Client: This site mixes greasy phenylalanines and methionines with charged lysines and glutamates. How does a binder cover the first kind without stranding the second? The target is a polyhydroxyalkanoic acid system protein from Fervidobacterium.

Target sequence: MTIRKEYVHSCEPEKLYEVAMKEAEPYISKFNVKISRISENIFEAKVSIFGKGTIEVQKDRIIITVDSSFLGMPGMKEKVEEMIDKYMTELIEKCKAQQ

Starting minibinder, 94 residues: MEEELDEAFFETGRRLVKELREKLKQDPEDKEIKKEKHELFQGLVAFVKRLLKVKGSNLTPEDREIYEDAMRVGMDYMFQEMDLRLRRKRKKKQ

Predicted starting complex, target first:
């Protein structure tokens, strides 16, 4: 089961990467997140036993996917989507403010 | 280490779920509570990894029930921690 979300941004892609990685840092060790670069503008994040996702950064948008069997549990997909929306909104605002 | 799971293993998983669920109801900003929740979360992750390694996709209904409980409580912990961080940022902006 999957989630796919797109977010419009006005940041330089390189700056957006920098801000995103700084915001993710507290969670990498805490939740045992493994991040790897699978192409020039696409990153994969594996969150322990819970699932994996991709972050694709384009010039004017960022695309988030989440792939996990647990999204089928009652209410879980909506909960994950809400959290992604909250974090991405904050991330994009922070990136814009730092330009 | 052998690939068998005994009742003590499953009792441990049930205890971790119960204890973490109870700690999630306590003061989320208390440093000792945060430390205890994180330790319980780590144990719960290890429990699920072991369960899946031994049984893979062959979970009985009882196995699946504790598996799903563990996954839900683990997700609840992560969401609580993420939500607290977002709330702190918004309060400081105001």
């Amino acid at each position: 089961m999957t989630i796919r979300k797109e977010y419009v941004h006005s940041c330089e892609p390189e700056k957006l990467y920098e801000v995103a990685m700084k915001e993710a840092e507290p969670y990498i060790s805490k939740f045992n997140v493994k991040i790897s670069r699978i192409s020039e503008n696409i990153f994969e994040a594996k969150v322990s036993i819970f699932g994996k996702g991709t972050i694709e950064v384009q010039k004017d948008r960022i695309i988030i996917t989440v792939d996990s069997s647990f999204l089928g549990m009652p209410g879980m997909k909506e909960k994950v989507e809400e959290m992604i929306d909250k974090y991405m909104t904050e991330l994009i605002e922070k990136c814009k403010a730092q330009q | 280490m052998e690939e068998e799971l005994d009742e003590a293993f499953f009792e441990t998983g049930r205890r971790l779920v119960k204890e973490l669920r109870e700690k999630l109801k306590q003061d989320p900003e208390d440093k000792e509570i945060k430390k205890e929740k994180h330790e319980l979360f780590q144990g719960l992750v290890a429990f699920v990894k072991r369960l899946l390694k031994v049984k893979g996709s062959n979970l009985t209904p009882e196995d699946r029930e504790i598996y799903e409980d563990a996954m839900r409580v683990g997700m609840d912990y992560m969401f609580q921690e993420m939500d607290l961080r977002l709330r702190r940022k918004r309060k400081k902006k105001q």

Consultant: The binder meets that mixture with its second and third helices. Every structure and outcome here is computed, not measured. Each candidate is built on the best design so far, the incumbent, and compared with it.

Client: Does K34W+F41I+M78I+R85Y undermine what the starting design already does well?

Consultant: Yes, severely, by prediction, and no reliable pose emerges. Binder Phe41 and Met78 both cover target Phe31 and Phe50, which shorter, branched isoleucines may not reach. Binder Arg85 also gives way beside target Pro26 and Tyr27, so blame is unclear.

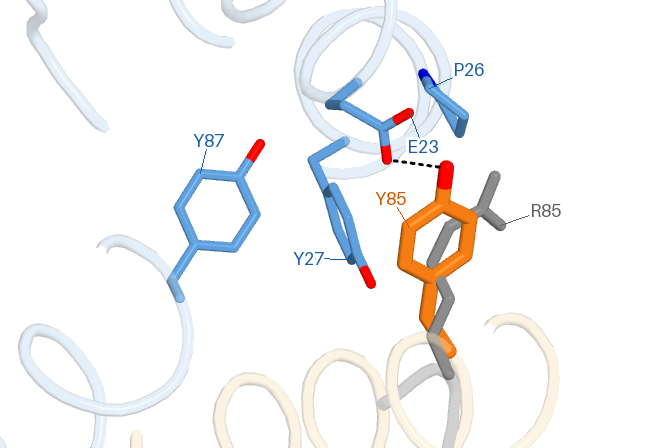
R85Y near target Pro26 and Tyr27, with the old side chain gray, the new one orange and target residues blue. Throughout, dashed lines are the polar contacts of just the one model drawn; some don't hold up in repeat predictions, and the text doesn't count them.

Client: After V48Y+M78Y, how well does it bind?

Consultant: Probably far less well, and its placement is uncertain. Binder Val48 rests on target Ile49, and Met78 on target Phe31 and Phe50. Rigid tyrosines may be too bulky there.

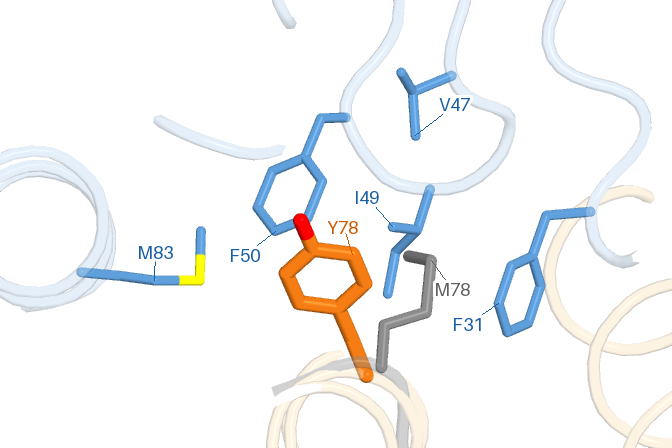
M78Y near target Phe31, Ile49 and Phe50.

Client: Does H38Q+F79M weaken the interaction?

Consultant: No, the predicted interaction tightens, making this the incumbent. Binder Gln38 keeps histidine's contact with target Lys30 and adds a hydrogen bond to its backbone. Binder Met79 retains target Lys79 and Met83 but releases Val80. Elsewhere, binder Gln42 gains hydrogen bonds to target Asn32 and the Lys30 backbone, and binder Arg90 pairs with target Glu90. These polar links may explain the gain, though neither substitution is isolated.

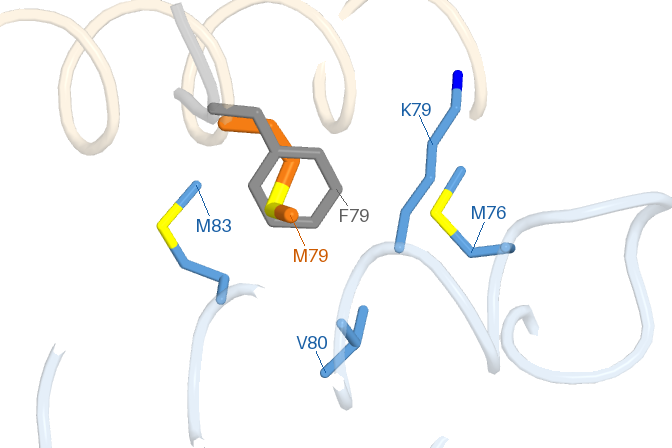
F79M near target Lys79, Val80 and Met83.

Client: Does it bind better with F41V+Q42N+K49L+R90M?

Consultant: No, the prediction is much worse, with no trustworthy pose. Binder positions 41 and 42 get shorter beside target Phe31 and Asn32, position 49 loses its charge beside target Ile49, and Met90 cannot form a salt bridge with target Glu90. Any could matter.

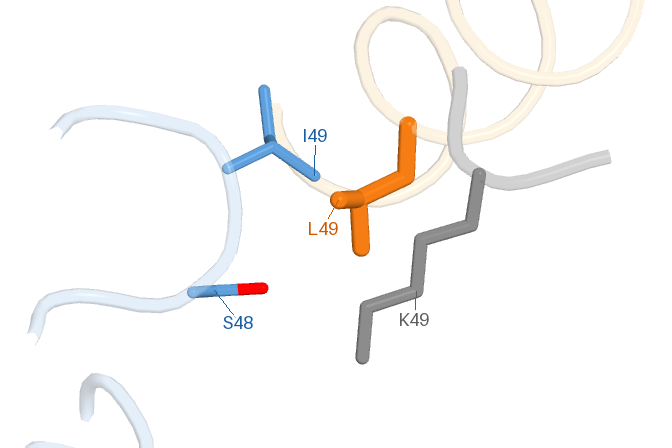
K49L near target Ser48 and Ile49.

Client: Does M75K+M82I undermine the incumbent's strengths?

Consultant: Yes, heavily in the model, and the pose shifts. Binder Lys75 brings charge against target Phe50, while Ile82 leaves methionine's place on target Tyr27, Phe31 and Tyr87. Binder Gln38 and Gln42 lose their bonds to the target's Lys30 backbone. Charge or branching in this greasy patch plausibly displaces the helix.

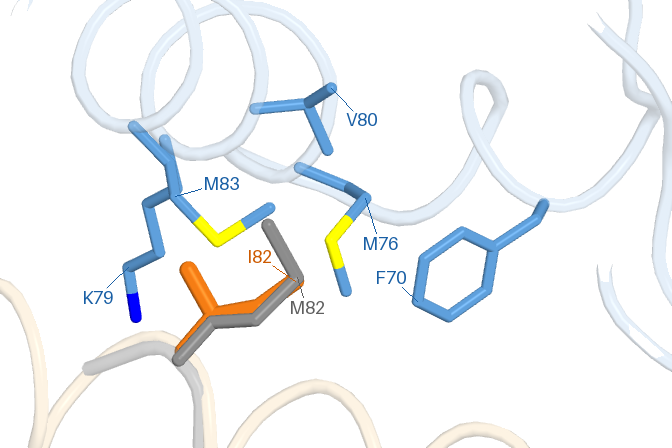
M82I near target Phe70, Lys79 and Met83, with the old binder overlaid on the new pose.

Client: How does it bind after D76L+R90N?

Consultant: Probably much less well. Binder Leu76 touches target Met76 but gives up aspartate's salt bridge to target Lys79, and Asn90 loses the bridge to target Glu90. The added greasy contact apparently cannot repay these losses.

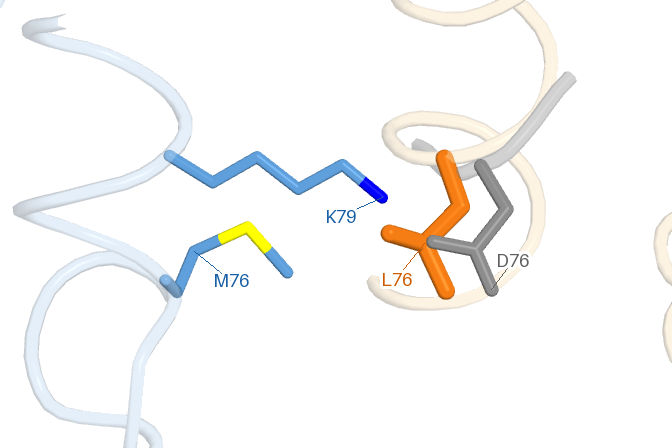
D76L near target Met76 and Lys79.

Client: Does R72F+E81V weaken the interaction?

Consultant: Yes, sharply, according to the prediction. Binder Phe72 lies on target Met73, Met76 and Lys79, without arginine's hydrogen bond to the target's Pro74 backbone. Binder Val81 trades a salt bridge with target Lys30 for contact with Tyr27. Neighboring binder methionines slip off target Val47 and Phe31, suggesting a disturbed fit.

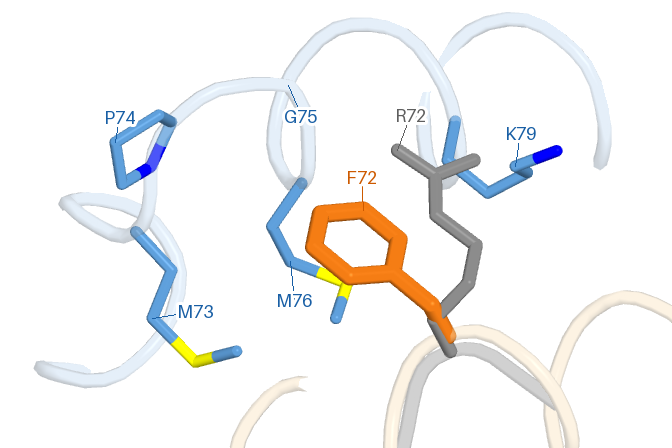
R72F near target Met73, Pro74, Met76 and Lys79, with the old binder overlaid on the new pose.

Client: Is binding better with E81Q+L86M?

Consultant: No, it is predicted to be worse. Binder Gln81 reduces the salt bridge with target Lys30 to a hydrogen bond. Binder Met86 keeps target Lys86 and Tyr87 but misses Glu90, so it may fill that space less well than leucine.

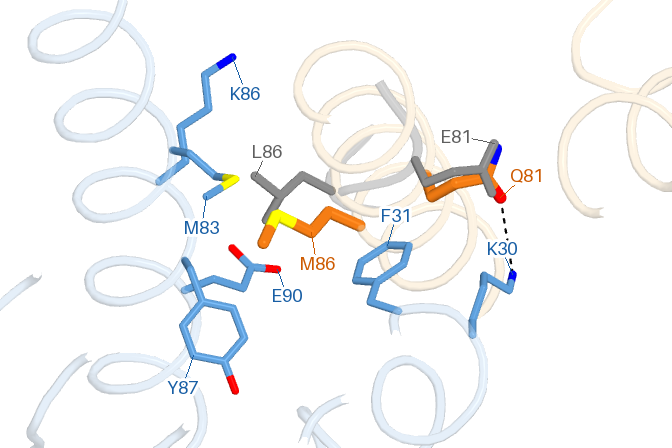
L86M and E81Q near target Lys30, Phe31, Lys86, Tyr87 and Glu90.

Client: Does E68R+M82F+L86I+K93Q undermine what works?

Consultant: Yes, the computed loss is large. Binder Arg68 gains contact with target Met73, but Phe82 loses target Phe31, Ile86 keeps only target Lys86, and Gln93 has no steady partner. Stiffer side chains at binder positions 82 and 86 may fit poorly around target Tyr87.

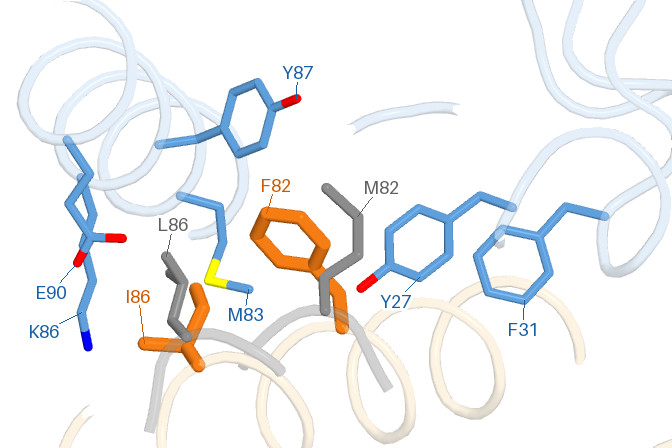
M82F and L86I near target Tyr27, Met83, Lys86 and Tyr87.

Client: With Q42H+V48E+Y67F+L86M, how well does it bind?

Consultant: Probably far less well. Binder His42 bonds to the target backbone at Ser29 and Lys30 but drops Asn32, while Phe67 stays on target Phe70. Binder Glu48 puts charge against greasy target Ile49, and Met86 keeps only target Glu90. Those last two changes are plausible costs.

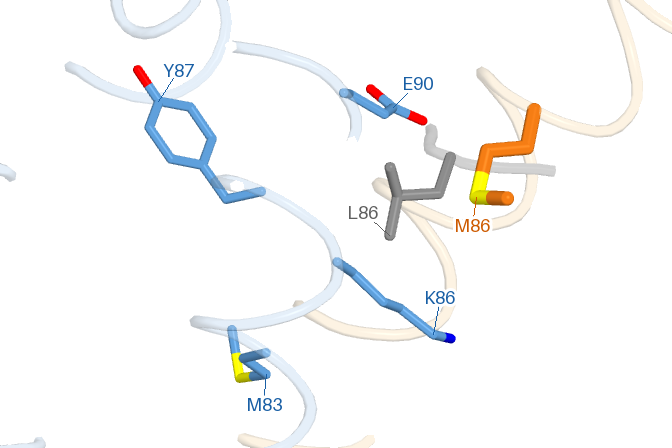
L86M near target Lys86, Tyr87 and Glu90.

Client: Does M71G+M75Q+R85K+K89Y weaken the interaction?

Consultant: Yes, the model has it weaker. Binder Gly71 removes a side chain spanning target Ile49, Phe50 and Phe70, and Gln75 puts a polar group on that patch. Binder Lys85 takes over the salt bridge to target Glu23, which Tyr89 now hydrogen bonds. I suspect the lost greasy cover outweighs this rearrangement.

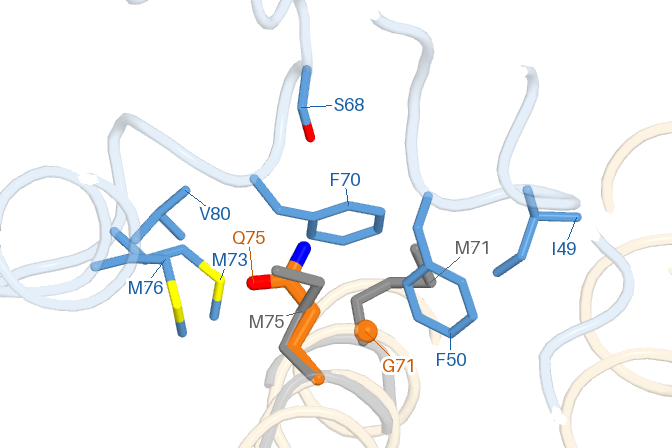
M75Q and M71G near target Ile49, Phe50, Phe70 and Met76.

Client: Does it bind better with F41Y+M75G+M79L+L86R?

Consultant: No, about the same is expected, so the incumbent stays. Binder Tyr41 keeps its aromatic contacts and bonds to the target's Phe31 backbone, Leu79 keeps methionine's partners, and Arg86 adds a salt bridge to target Glu90. Binder Gly75 only grazes target Phe50, so gains and losses may cancel.

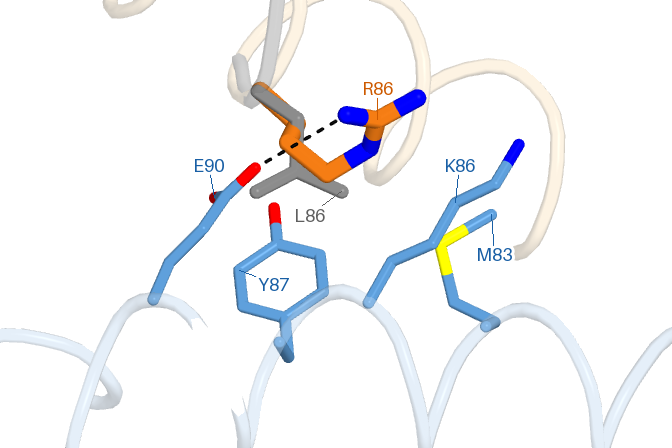
L86R near target Lys86, Tyr87 and Glu90.

Client: Does Q38D+Q42V+L86V+R90K undermine the incumbent's hold?

Consultant: Yes, greatly, in the prediction. Binder Asp38 gains a salt bridge with target Lys30, but neither it nor Val42 keeps the backbone bonds there. Binder Val86 scarcely reaches target Glu90, and Lys90 loses arginine's bridge to it. Both ends of the interface seem to loosen.

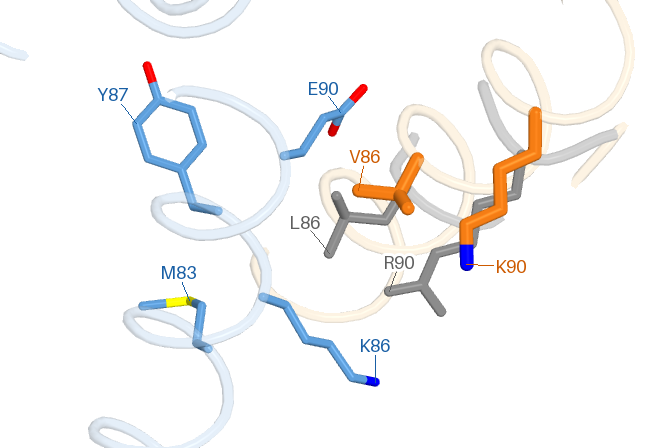
L86V and R90K near target Lys86 and Glu90.

Client: How well does it bind after Q38N+E81V?

Consultant: Probably about as well as before, leaving the incumbent in place. Binder Asn38 preserves the bond to the target's Lys30 backbone. Binder Val81 exchanges its salt bridge for packing on target Tyr27, Lys30 and Phe31. That bridge therefore looks dispensable, and losing it is unlikely to explain the earlier setbacks alone.

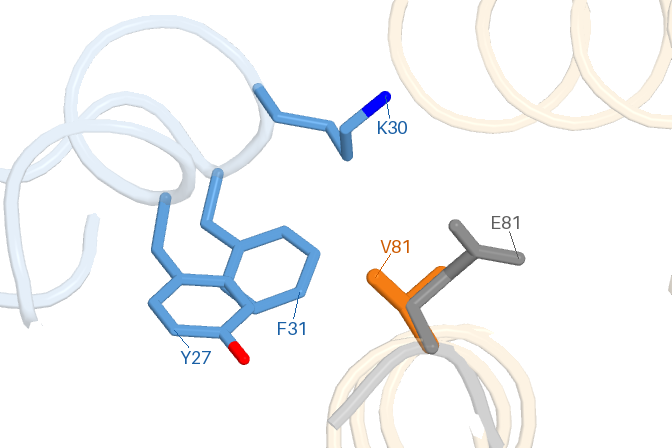
E81V near target Tyr27, Lys30 and Phe31.

Client: Does V48I+G74K+L86S+K89F weaken the interaction?

Consultant: Yes, the predicted weakening is large. Binder Ile48 moves from target Ile49 to Phe50, where Lys74 also arrives, possibly crowding it. Binder Ser86 hydrogen bonds to target Glu90 but abandons leucine's packing, and Phe89 forfeits the salt bridge to target Glu23.

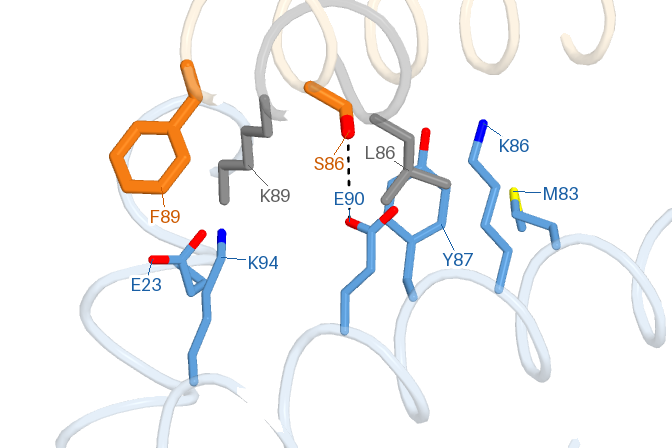
L86S and K89F near target Glu23, Glu90 and Lys94.

Client: Is binding better with F41L+M75Y+Y77V+R90S?

Consultant: No, it is modelled as far worse, and no dependable pose appears. Binder Phe41 and Tyr77 lose the rings that meet target Phe31, position 75 grows beside target Phe50, and the arginine pairing with target Glu90 goes. Their effects cannot be separated.

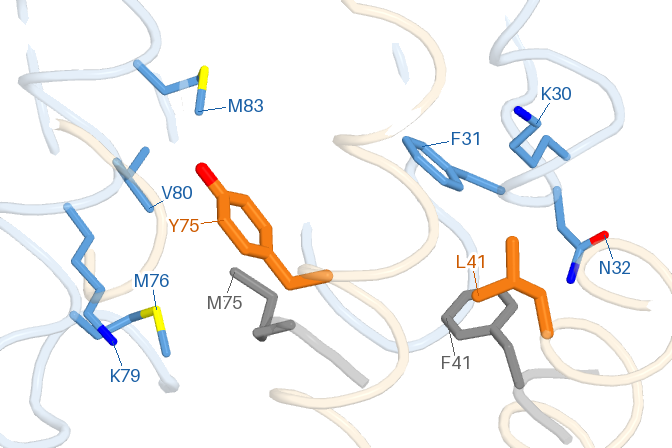
F41L and M75Y near target Phe31, Met76 and Val80, with the variant overlaid on the earlier pose.

Client: Does R72M+G74A+M79L+L86R undermine what the incumbent does well?

Consultant: No, it is predicted to build on it, and becomes the incumbent. Binder Met72 lies on target Met76 and Lys79, giving up a backbone hydrogen bond but removing a positive charge beside that lysine. Binder Ala74 sets a methyl against target Phe50, Leu79 adds contact with target Glu82, and Arg86 bridges to target Glu90 despite nearby Lys86. M79L and L86R also appeared in a candidate that merely kept pace, so the difference may lie at binder positions 72 and 74, or in keeping Met75 and Phe41.

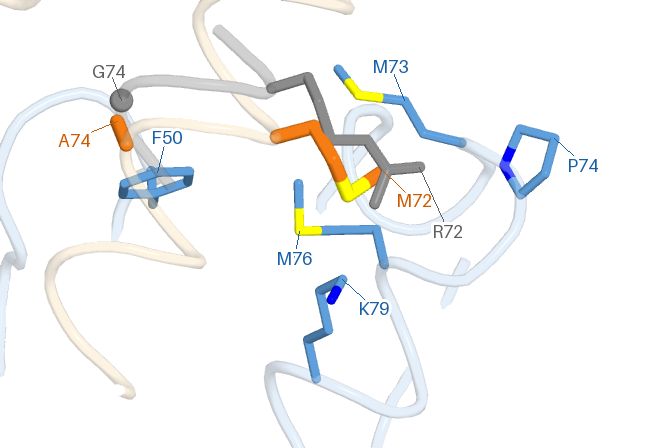
R72M and G74A near target Phe50, Met76 and Lys79.

Client: After F41D+R86Y, how well does it bind?

Consultant: Probably far less well, with no convincing placement. Binder Asp41 offers a charge where a ring met target Phe31, and Tyr86 cannot keep the salt bridge to target Glu90. Either could be costly.

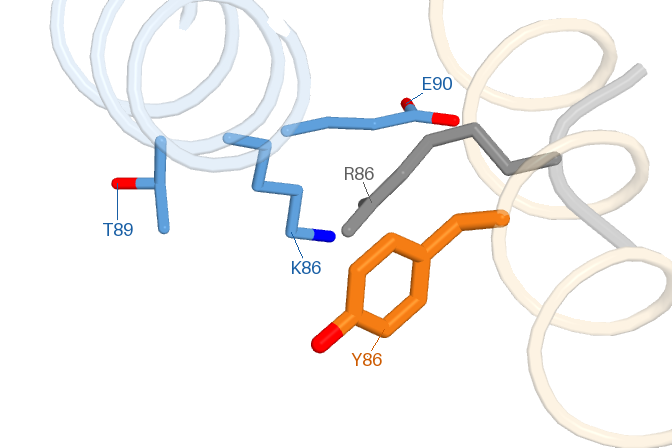
R86Y near target Lys86, Thr89 and Glu90.

Client: Does Q38M+Y67D+D83W+R86L weaken the interaction?

Consultant: Yes, drastically by prediction, and the pose is unresolved. The binder loses the side chains that bond to the target's Lys30 backbone, Lys86 and Glu90, while binder Asp67 brings charge to a spot facing target Met73. Leucine served at binder position 86 earlier, so I suspect the other substitutions more.

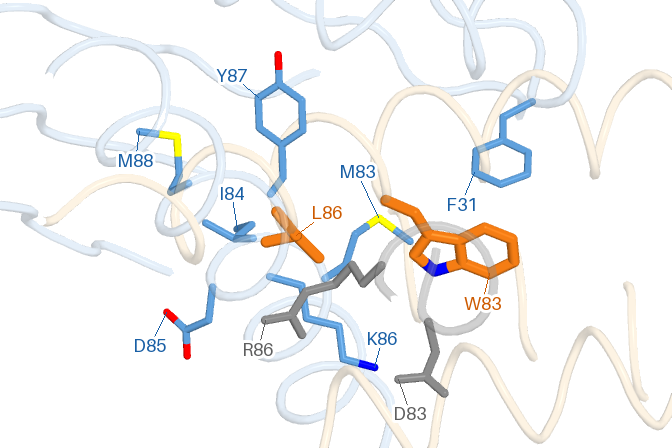
R86L and D83W near target Met83, Lys86 and Tyr87, with the variant overlaid on the earlier pose.

Client: Which design comes out best overall?

Consultant: The one carrying H38Q+R72M+G74A+F79L+L86R relative to the start. It is predicted to bind far better than the starting design, with a confidently modelled interface.

Final sequence: MEEELDEAFFETGRRLVKELREKLKQDPEDKEIKKEKQELFQGLVAFVKRLLKVKGSNLTPEDREIYEDAMMVAMDYMLQEMDLRRRRKRKKKQ

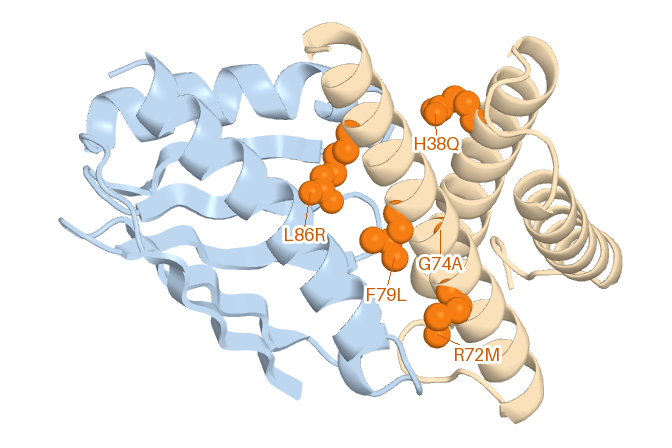
The whole final complex, target pale blue and binder pale orange, with side chains that differ from the start as orange spheres.

Client: So what does this target want from a binder?

Consultant: The predictions favor a greasy center with polar partners around it, though substitutions came in groups, so individual roles are inferences. Binder methionines at 71, 75, 78 and 82 spread over target Ile49, Phe50, Phe70, Met83 and Tyr87, joined by Met72 and Leu79 along target Lys79. Target Phe31 favors rings at binder positions 41 and 77, and target Phe50 accommodates a small alanine at 74.

Around that center, the favored binder residues are amides at 38 and 42 for the target's Lys30 loop, aspartates at 76 and 83 for target Lys79 and Lys86, arginine at 86 for target Glu90, and lysine at 89 for target Glu23. Binder position 81 can tolerate valine, while every candidate replacing binder Arg90 fares poorly.

The predictions argue against charges on the greasy patch, bulky rings or branched side chains in place of the binder's central methionines, short side chains at binder position 86, and removing several polar links at once.